Substitutions in a minibinder against a Fanconi-associated nuclease

The target was a Fanconi-associated nuclease from asterid plants, possibly a single domain of it. The site centred on a set of beta strands that presented hydrophobic side chains, with charged residues and loops around them.

Target sequence: MDQGLVIMQISYHIHVQLFLLLTMSPLDLDTDYFYEARKSIMEQLLSKIHEGMAEEILITSWESHFGTSCRGVNWNRHSLSELRAVVTCIGSRCLTTICRHLAQDYRSWSSGMPDLLLWRFHSDYSGEAKLVEVKGPRDRLSEQQRAWLLFFMDSGFNAEVCRVNPPVYK

Starting minibinder, 79 residues: GEKVIDVTEEIFEKINKILDDDDDSEETKKLIRKLAAALEYSPEGTVTLEDEDGVYIFRKDGTVTITDEDGKKTIINVK

Computed backbone of the complex, before any changes:
Amino acid sequence: MDQGLVIMQISYHIHVQLFLLLTMSPLDLDTDYFYEARKSIMEQLLSKIHEGMAEEILITSWESHFGTSCRGVNWNRHSLSELRAVVTCIGSRCLTTICRHLAQDYRSWSSGMPDLLLWRFHSDYSGEAKLVEVKGPRDRLSEQQRAWLLFFMDSGFNAEVCRVNPPVYK
Amino acid sequence: GEKVIDVTEEIFEKINKILDDDDDSEETKKLIRKLAAALEYSPEGTVTLEDEDGVYIFRKDGTVTITDEDGKKTIINVK
């Protein structure tokens, strides 16, 4: 596993994780009742993720679904090794909370997630992660972006805003 | 707290050359800001940015490797 810092856009990666961890496909994302219809099974899966079994779920799900046609999933974009490293870097507690929020009401929570996920996986199988919302000079946090940032901070997860100013020309 | 990055002319010129500075869309502006932030966060000088359209590897020396959904690679060099 590469020990270098990796920076990626969270929105695409999290969808692959939702599919593999919760069997939550893009088609399910348009329904208001998906979680309530499957609450018992979903909470069992979320409990296993909370207990640190996310990698075991990923491995089983990958073996069962790899190469199948699933809208919104590009099997050539990610490796199982990368997906496992990311869940380790995010950590069981935060991963469970992210997955539950998105599973309960994807339509409400799908917008406003921070732009970038930064993660680094170490040879001792530990990891670290940070979420970064990137803003331009005059951009303001939307209410949904603010809610996500507060949610991450309350969960003990590293999150910050990075404001990027272009150079000042004479 | 909020982190502030003031982009140098050197970095900005490299990013604009990679992204074809004739494109002033909001998507392009957002990508420029993400690249600038990523370069500031990466002490190794290499950033891997992944999205649904492809994998982009950005280096501080101005080289960019773009791998699309089909695995086709494009390499752009900027001094």

At the outset, the binder's first strand paired with the target backbone from Val161 to Asn165, and its second helix lay across target Leu116, Leu118, Val132 and Val134. Each round made substitutions in the template, meaning the best binder design up to that point. Every structure and binding outcome described here was predicted by computation, not measured.

Round 1 changed arginine 33 to tyrosine and aspartate 53 to glycine. The arginine had rested against target Gly136 and Val164 and formed a salt bridge with Asp139, while the aspartate grazed target Arg77. Predicted affinity increased, and both substitutions entered the template. The tyrosine gave up the salt bridge but added target Pro137, and the glycine made no lasting contact. A ring plausibly suited this glycine-proline loop, although the two substitutions were not tested separately.

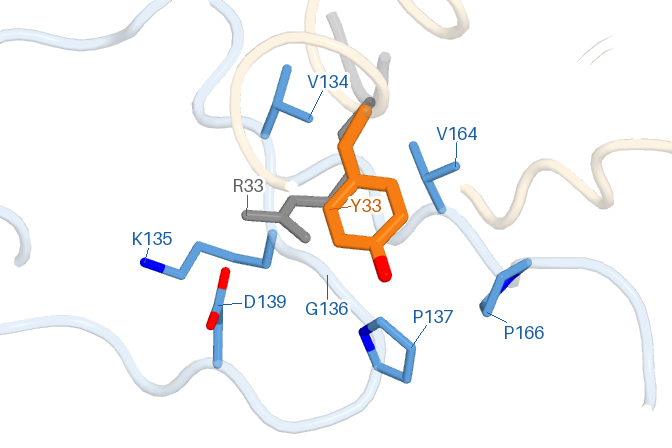
Arginine 33 to tyrosine, with the old side chain in gray, the new one in orange and target residues, including Gly136, Pro137 and Val164, in blue. The close-ups each come from a single predicted structure, whose polar contacts are dashed; the text counts only contacts that most of the models share.

In round 2, alanine 38, which sat against target Met8 and Leu116, went to phenylalanine. The modelled interaction became much weaker. The ring reached target Ile7 and Leu116, but was probably too bulky for a spot where the helix approached the target closely.

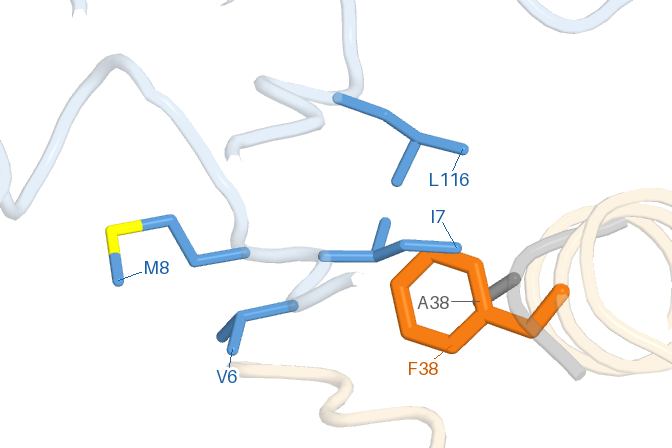
Alanine 38 to phenylalanine, beside target Ile7, Met8 and Leu116.

Round 3 combined isoleucine 5 to tyrosine with alanine 38 to tryptophan. The isoleucine had touched target Cys162 and made backbone hydrogen bonds to Arg163 and Asn165; the alanine faced target Met8 and Leu116. This was a far poorer predicted binder. It could not be placed reliably, so crowding at either position was only a guess.

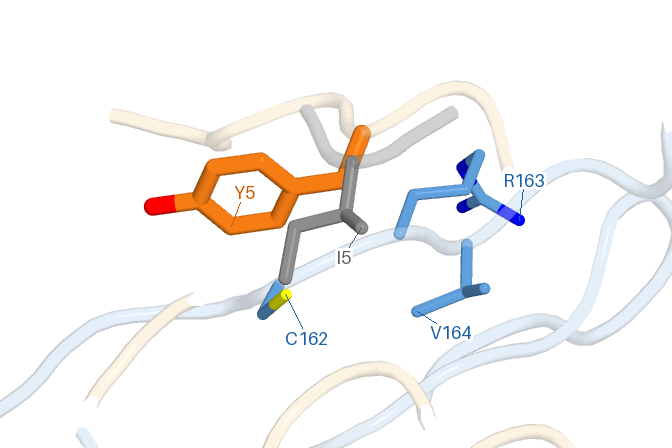
Isoleucine 5 to tyrosine, with target Cys162, Arg163 and Val164.

Round 4 took tyrosine 33 to phenylalanine, next to target Gly136, Pro137 and Val164, and alanine 38 to tyrosine, next to target Met8 and Leu116. Predicted affinity decreased sharply, and no dependable arrangement emerged. Since every aromatic tried at binder position 38 had accompanied a large loss, that substitution was the likelier cause.

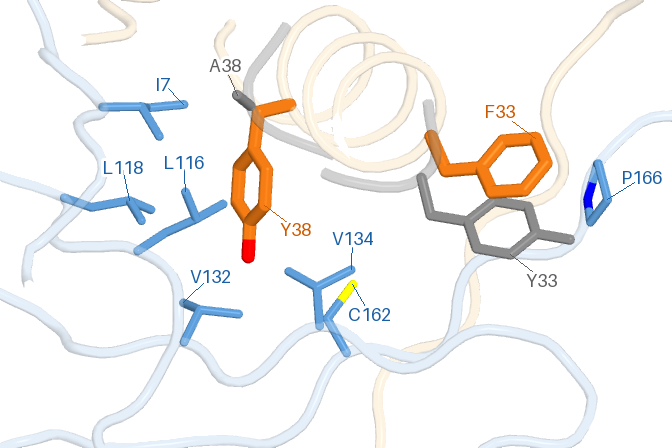
Alanine 38 to tyrosine and tyrosine 33 to phenylalanine, with target Leu116, Val134 and Pro166.

Round 5 changed lysine 34 to glutamate and tyrosine 41 to arginine. The lysine had formed a salt bridge with target Asp115, and the tyrosine had covered target Leu118, Val132 and Cys162 while hydrogen bonding to Glu160. The variant scored far below the template, and its position was uncertain. An acid facing an aspartate and a charge on a hydrophobic patch could each have contributed.

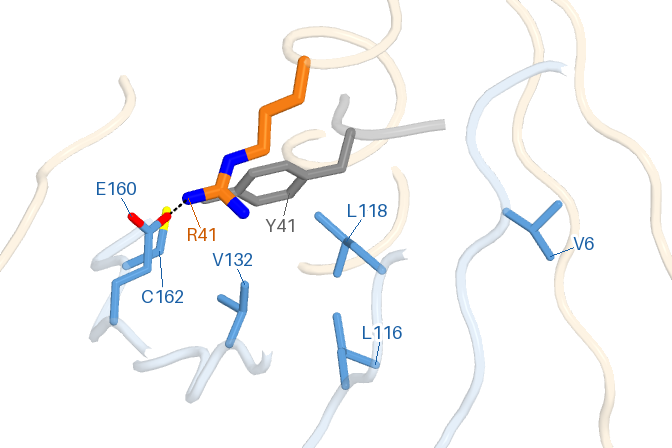
Tyrosine 41 to arginine, with target Leu118, Val132, Glu160 and Cys162.

Round 6 returned tyrosine 33 to arginine and changed tyrosine 41 to phenylalanine, altering the residues that met target Pro137 and Glu160, respectively. The modelled interaction weakened. The arginine lay against target Val134, Gly136 and Val164 but missed Pro137, and the phenylalanine retained only target Leu118. Either loss might have mattered.

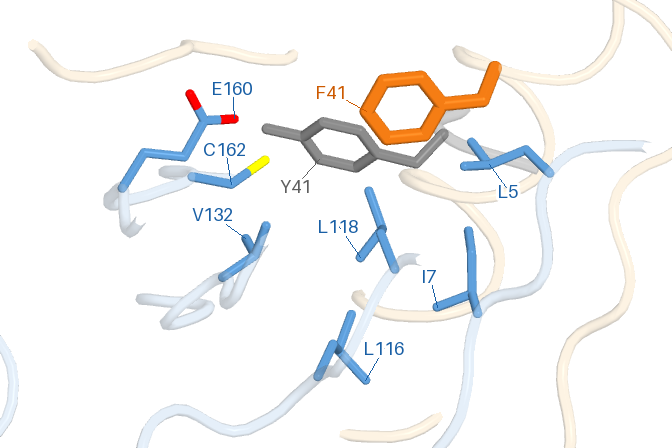
Tyrosine 41 to phenylalanine, with target Leu118, Val132 and Glu160.

In round 7, phenylalanine 12 went to valine and lysine 34 to tryptophan. The former had leaned on target Pro166 and Pro167, and the latter had paired with target Asp115. Predicted affinity fell steeply. The valine kept only Pro167, while the tryptophan spread over target Gln9, Asp115, Leu116 and Val134. Its wider reach apparently did not make up for the lost salt bridge, the lost proline contact, or both.

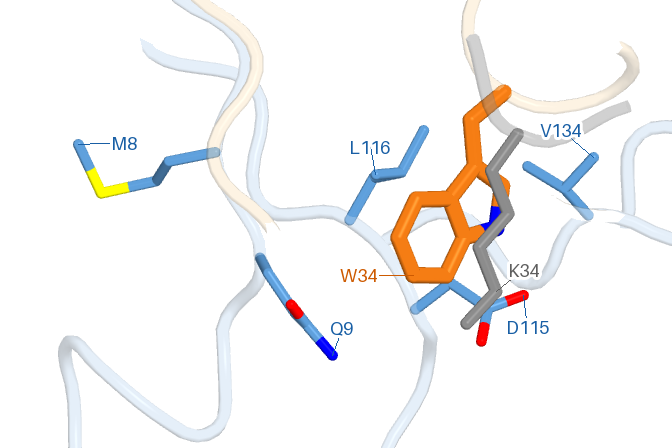
Lysine 34 to tryptophan, among target Gln9, Asp115, Leu116 and Val134.

Round 8 changed glutamate 2 to proline. The glutamate had contacted target Val161 and formed a salt bridge with Arg163. Predicted affinity was essentially unchanged, and the template was retained. The proline merely brushed Val161, so this salt bridge near the chain end seemed dispensable, though new contacts elsewhere with target Met8 and Arg77 may have compensated.

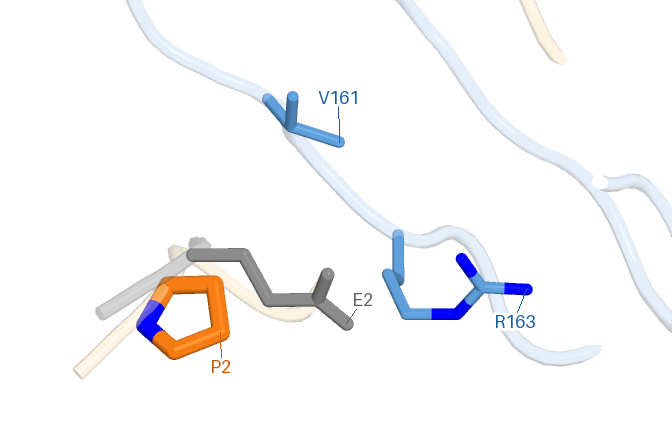
Glutamate 2 to proline, beside target Val161 and Arg163.

Round 9 paired lysine 34 to tyrosine with valine 47 to glutamate, replacing the partners of target Asp115 and Met8, respectively. The result was a poorer predicted binder. The tyrosine touched target Gln9, Leu116 and Val134 and hydrogen bonded to Asp115, while the glutamate only skimmed target Gly4 to Val6. Losing either the charge pair or the valine's hydrophobic contact could explain the decline.

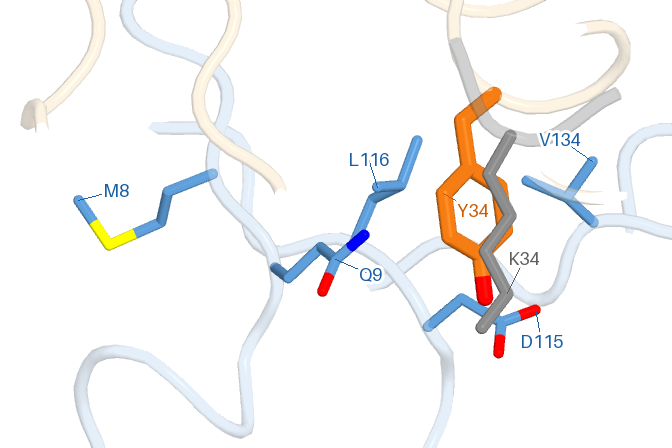
Lysine 34 to tyrosine, with target Gln9, Asp115, Leu116 and Val134.

Round 10 changed glutamate 9 to leucine and tyrosine 33 to isoleucine. The glutamate had touched target Pro167, and the tyrosine target Gly136, Pro137 and Val164. The variant scored about level with the template and was not kept. The leucine still met Pro167 and the isoleucine held only Val164, suggesting that a ring at binder position 33 was not essential, at least in this pairing.

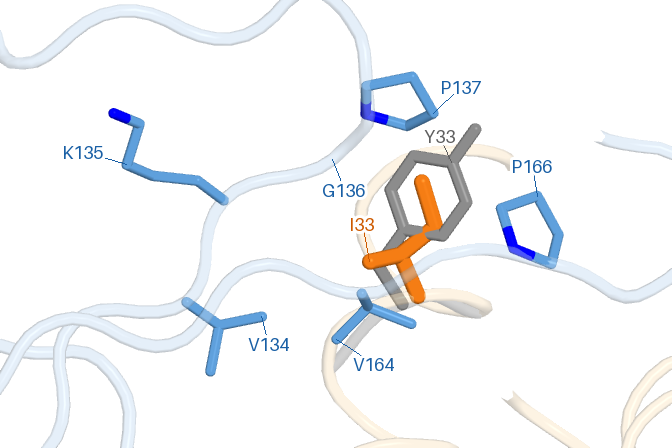
Tyrosine 33 to isoleucine, with target Gly136, Pro137 and Val164.

In round 11, glutamate 9, the neighbour of target Pro167, went to lysine. The modelled interaction was about as strong as before, and the template stood. The lysine scarcely reached the proline, while binder Lys30 gained contacts with target Asp115 and Val134. Charge at binder position 9 appeared to matter little.

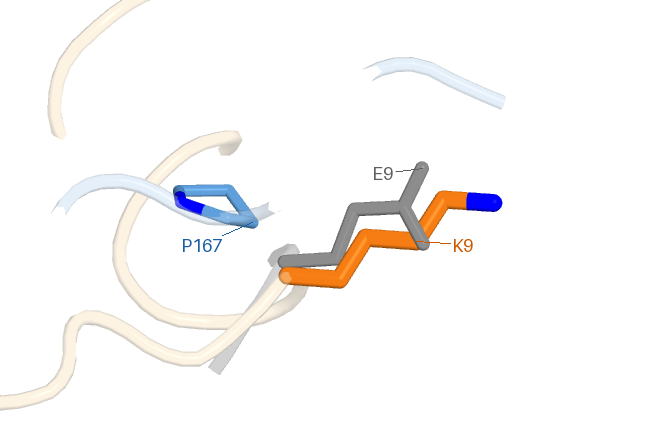
Glutamate 9 to lysine near target Pro167, with the old binder superimposed on the new pose.

Round 12 changed tyrosine 41 to lysine and threonine 48 to aspartate. The tyrosine had occupied the patch of target Leu118, Val132 and Cys162, whereas the threonine had no consistent partner. Predicted affinity decreased greatly, and the complex was too uncertain to interpret. As with arginine, a positive charge may have suited that patch badly, but the aspartate could not be excluded.

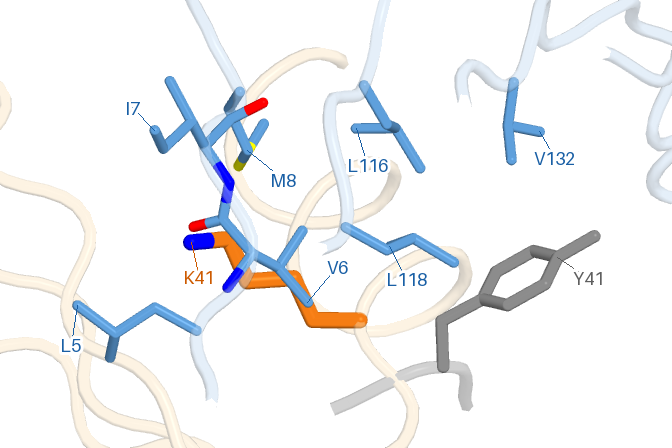
Tyrosine 41 to lysine, overlaid on the earlier design's pose, with target Leu116, Leu118 and Val132.

Round 13 took the same residues, one bonded to target Glu160 and one largely free, and changed tyrosine 41 to phenylalanine and threonine 48 to alanine. This design scored below the template. The phenylalanine preserved contact with target Leu118, Val132 and Cys162 but lacked the hydrogen bond, and the alanine lightly touched target Val6 to Met8. Together with round 6, this pointed to a useful hydroxyl, although neither round isolated it.

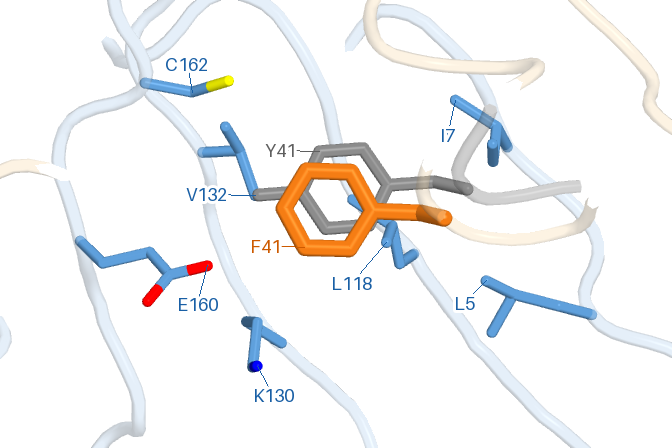
Tyrosine 41 to phenylalanine, among target Leu118, Val132, Glu160 and Cys162.

Round 14 changed alanine 38 to glutamate, at the contact with target Met8 and Leu116. A much weaker modelled interaction followed. The glutamate retained Leu116, but the binder moved, bringing its Pro43 against target Leu5. With an acid faring as badly as the aromatics, lack of room was the simplest shared explanation.

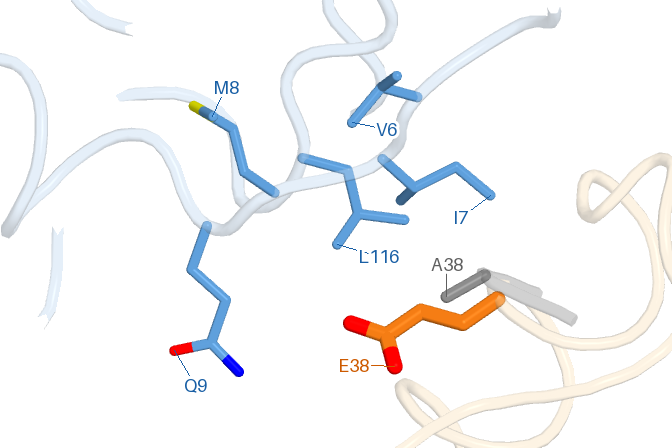
Alanine 38 to glutamate, with target Ile7, Met8 and Leu116.

Round 15 combined isoleucine 5 to valine with phenylalanine 12 to glutamine. The isoleucine had lain on target Cys162 within the strand pairing, and the phenylalanine on target Pro166 and Pro167. Predicted affinity increased greatly, and this became the template. The valine preserved the isoleucine's contacts, while the glutamine had no persistent partner. The binder also settled differently: its Thr46 paired with the backbone of target Trp119, its Glu44 backbone bonded to target Arg120, and its Lys34 reached target Val134, though its Tyr41 left target Leu118. The new seating probably supplied the gain, but the local contacts did not reveal which substitution caused it.

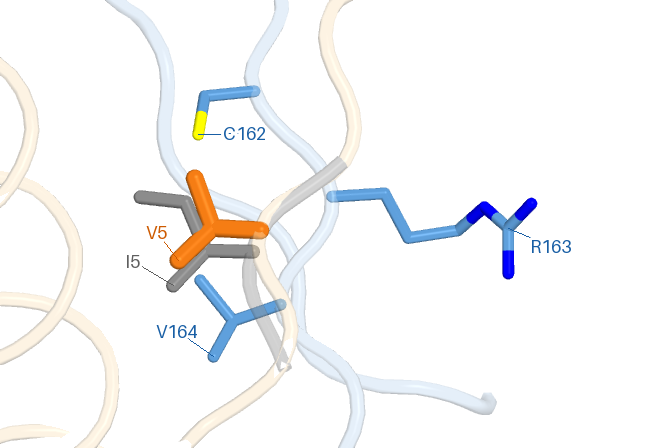
Isoleucine 5 to valine, with target Cys162, Arg163 and Val164.

In round 16, valine 5 went to threonine. The valine had touched target Cys162 and paired with the backbone of Arg163 and Asn165. The variant was a far poorer predicted binder. The threonine hydrogen bonded to target Glu160 and paired with Val161 and Arg163, a slip of two residues along the strand, and binder Glu2 lost its contacts. Because the two side chains are nearly the same shape, the added polarity probably favored the other register.

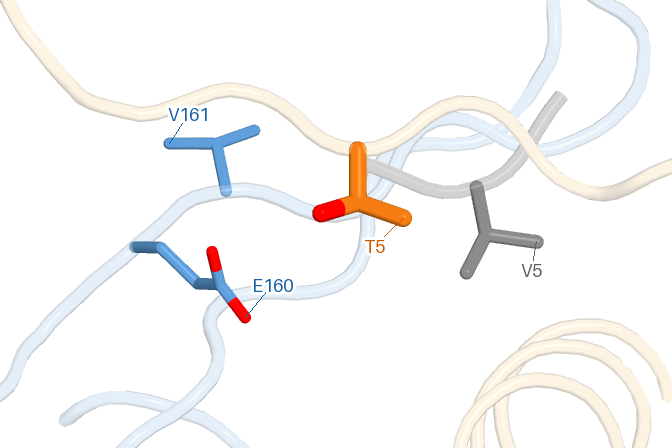
Valine 5 to threonine near target Glu160 and Val161, with the old binder superimposed on the new pose.

Round 17 changed alanine 37 to asparagine and aspartate 68 to asparagine. The alanine had sat on target Val134, and the aspartate had marginal contact with target Arg77. Predicted affinity dropped markedly, with no trustworthy placement of the binder. A larger, polar group against the valine seemed the likelier problem, though the two effects could not be separated.

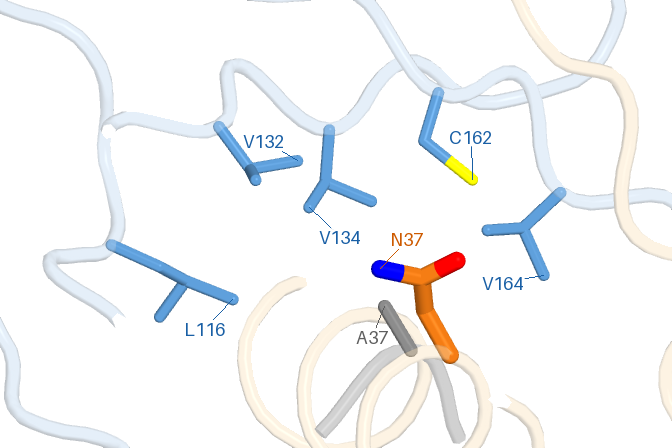
Alanine 37 to asparagine, with target Leu116, Val132 and Val134.

Round 18 changed glycine 45 to tryptophan, in a binder loop that had only grazed target Leu118, Trp119 and Arg120. The modelled interaction grew stronger, and the substitution was kept. The tryptophan lay against those residues and extended to target Glu128, Ala129 and Lys130. Binder Tyr41 also regained target Leu118, and binder Glu50 formed a salt bridge with target Arg77. The broad indole ring probably covered a strand surface that glycine had left open.

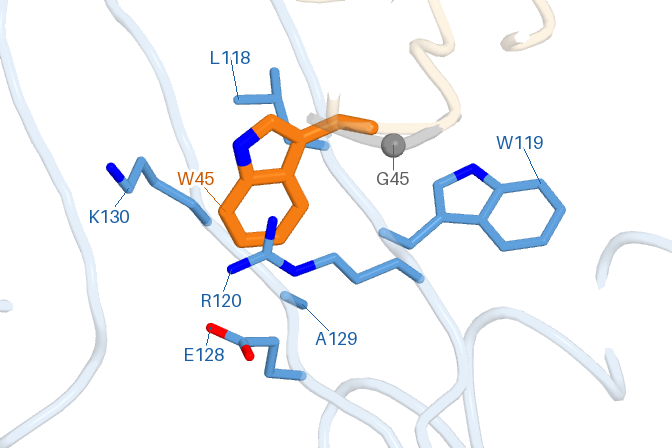
Glycine 45 to tryptophan, with target Leu118, Trp119, Arg120, Glu128, Ala129 and Lys130.

That design was the best of the run, a far better predicted binder than the start, with a confidently modelled interface. It carried isoleucine 5 to valine, phenylalanine 12 to glutamine, arginine 33 to tyrosine, glycine 45 to tryptophan and aspartate 53 to glycine.

Final sequence: GEKVVDVTEEIQEKINKILDDDDDSEETKKLIYKLAAALEYSPEWTVTLEDEGGVYIFRKDGTVTITDEDGKKTIINVK

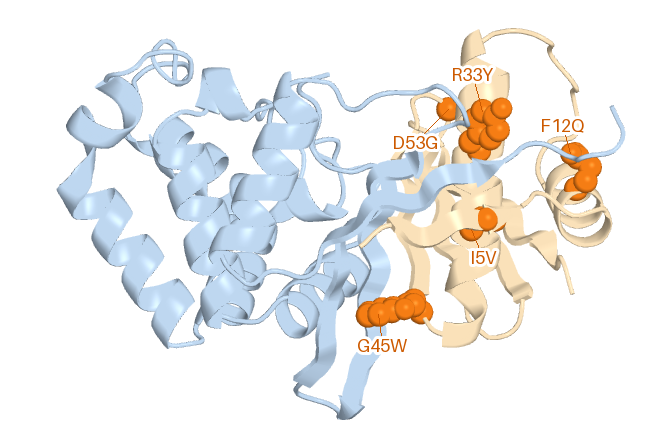
The whole final complex, with the target in pale blue, the binder in pale orange and side chains that differ from the start as orange spheres.

Overall, the predictions favored a binder that paired backbone to backbone on both sides of a closely seated helix. Binder Lys3, Val5 and Val7 ran along target Val161 to Asn165, while binder Thr46 and Thr48 met target Trp119 and Leu117. Binder position 5 was best served by a compact hydrophobic side chain, and position 45 by a large aromatic one. On the helix, the models favored alanine at 38 and, judging from paired substitutions, alanine at 37, lysine at 34 facing target Asp115, tyrosine at 41 reaching target Glu160, and tyrosine or perhaps isoleucine at 33. Binder positions 2 and 9 tolerated change, and 12 did not need a ring. The predictions argued against bulk at 38 and a polar side chain at 5 and, less directly, against enlarging 37, removing the positive charge at 34 or introducing one at 41.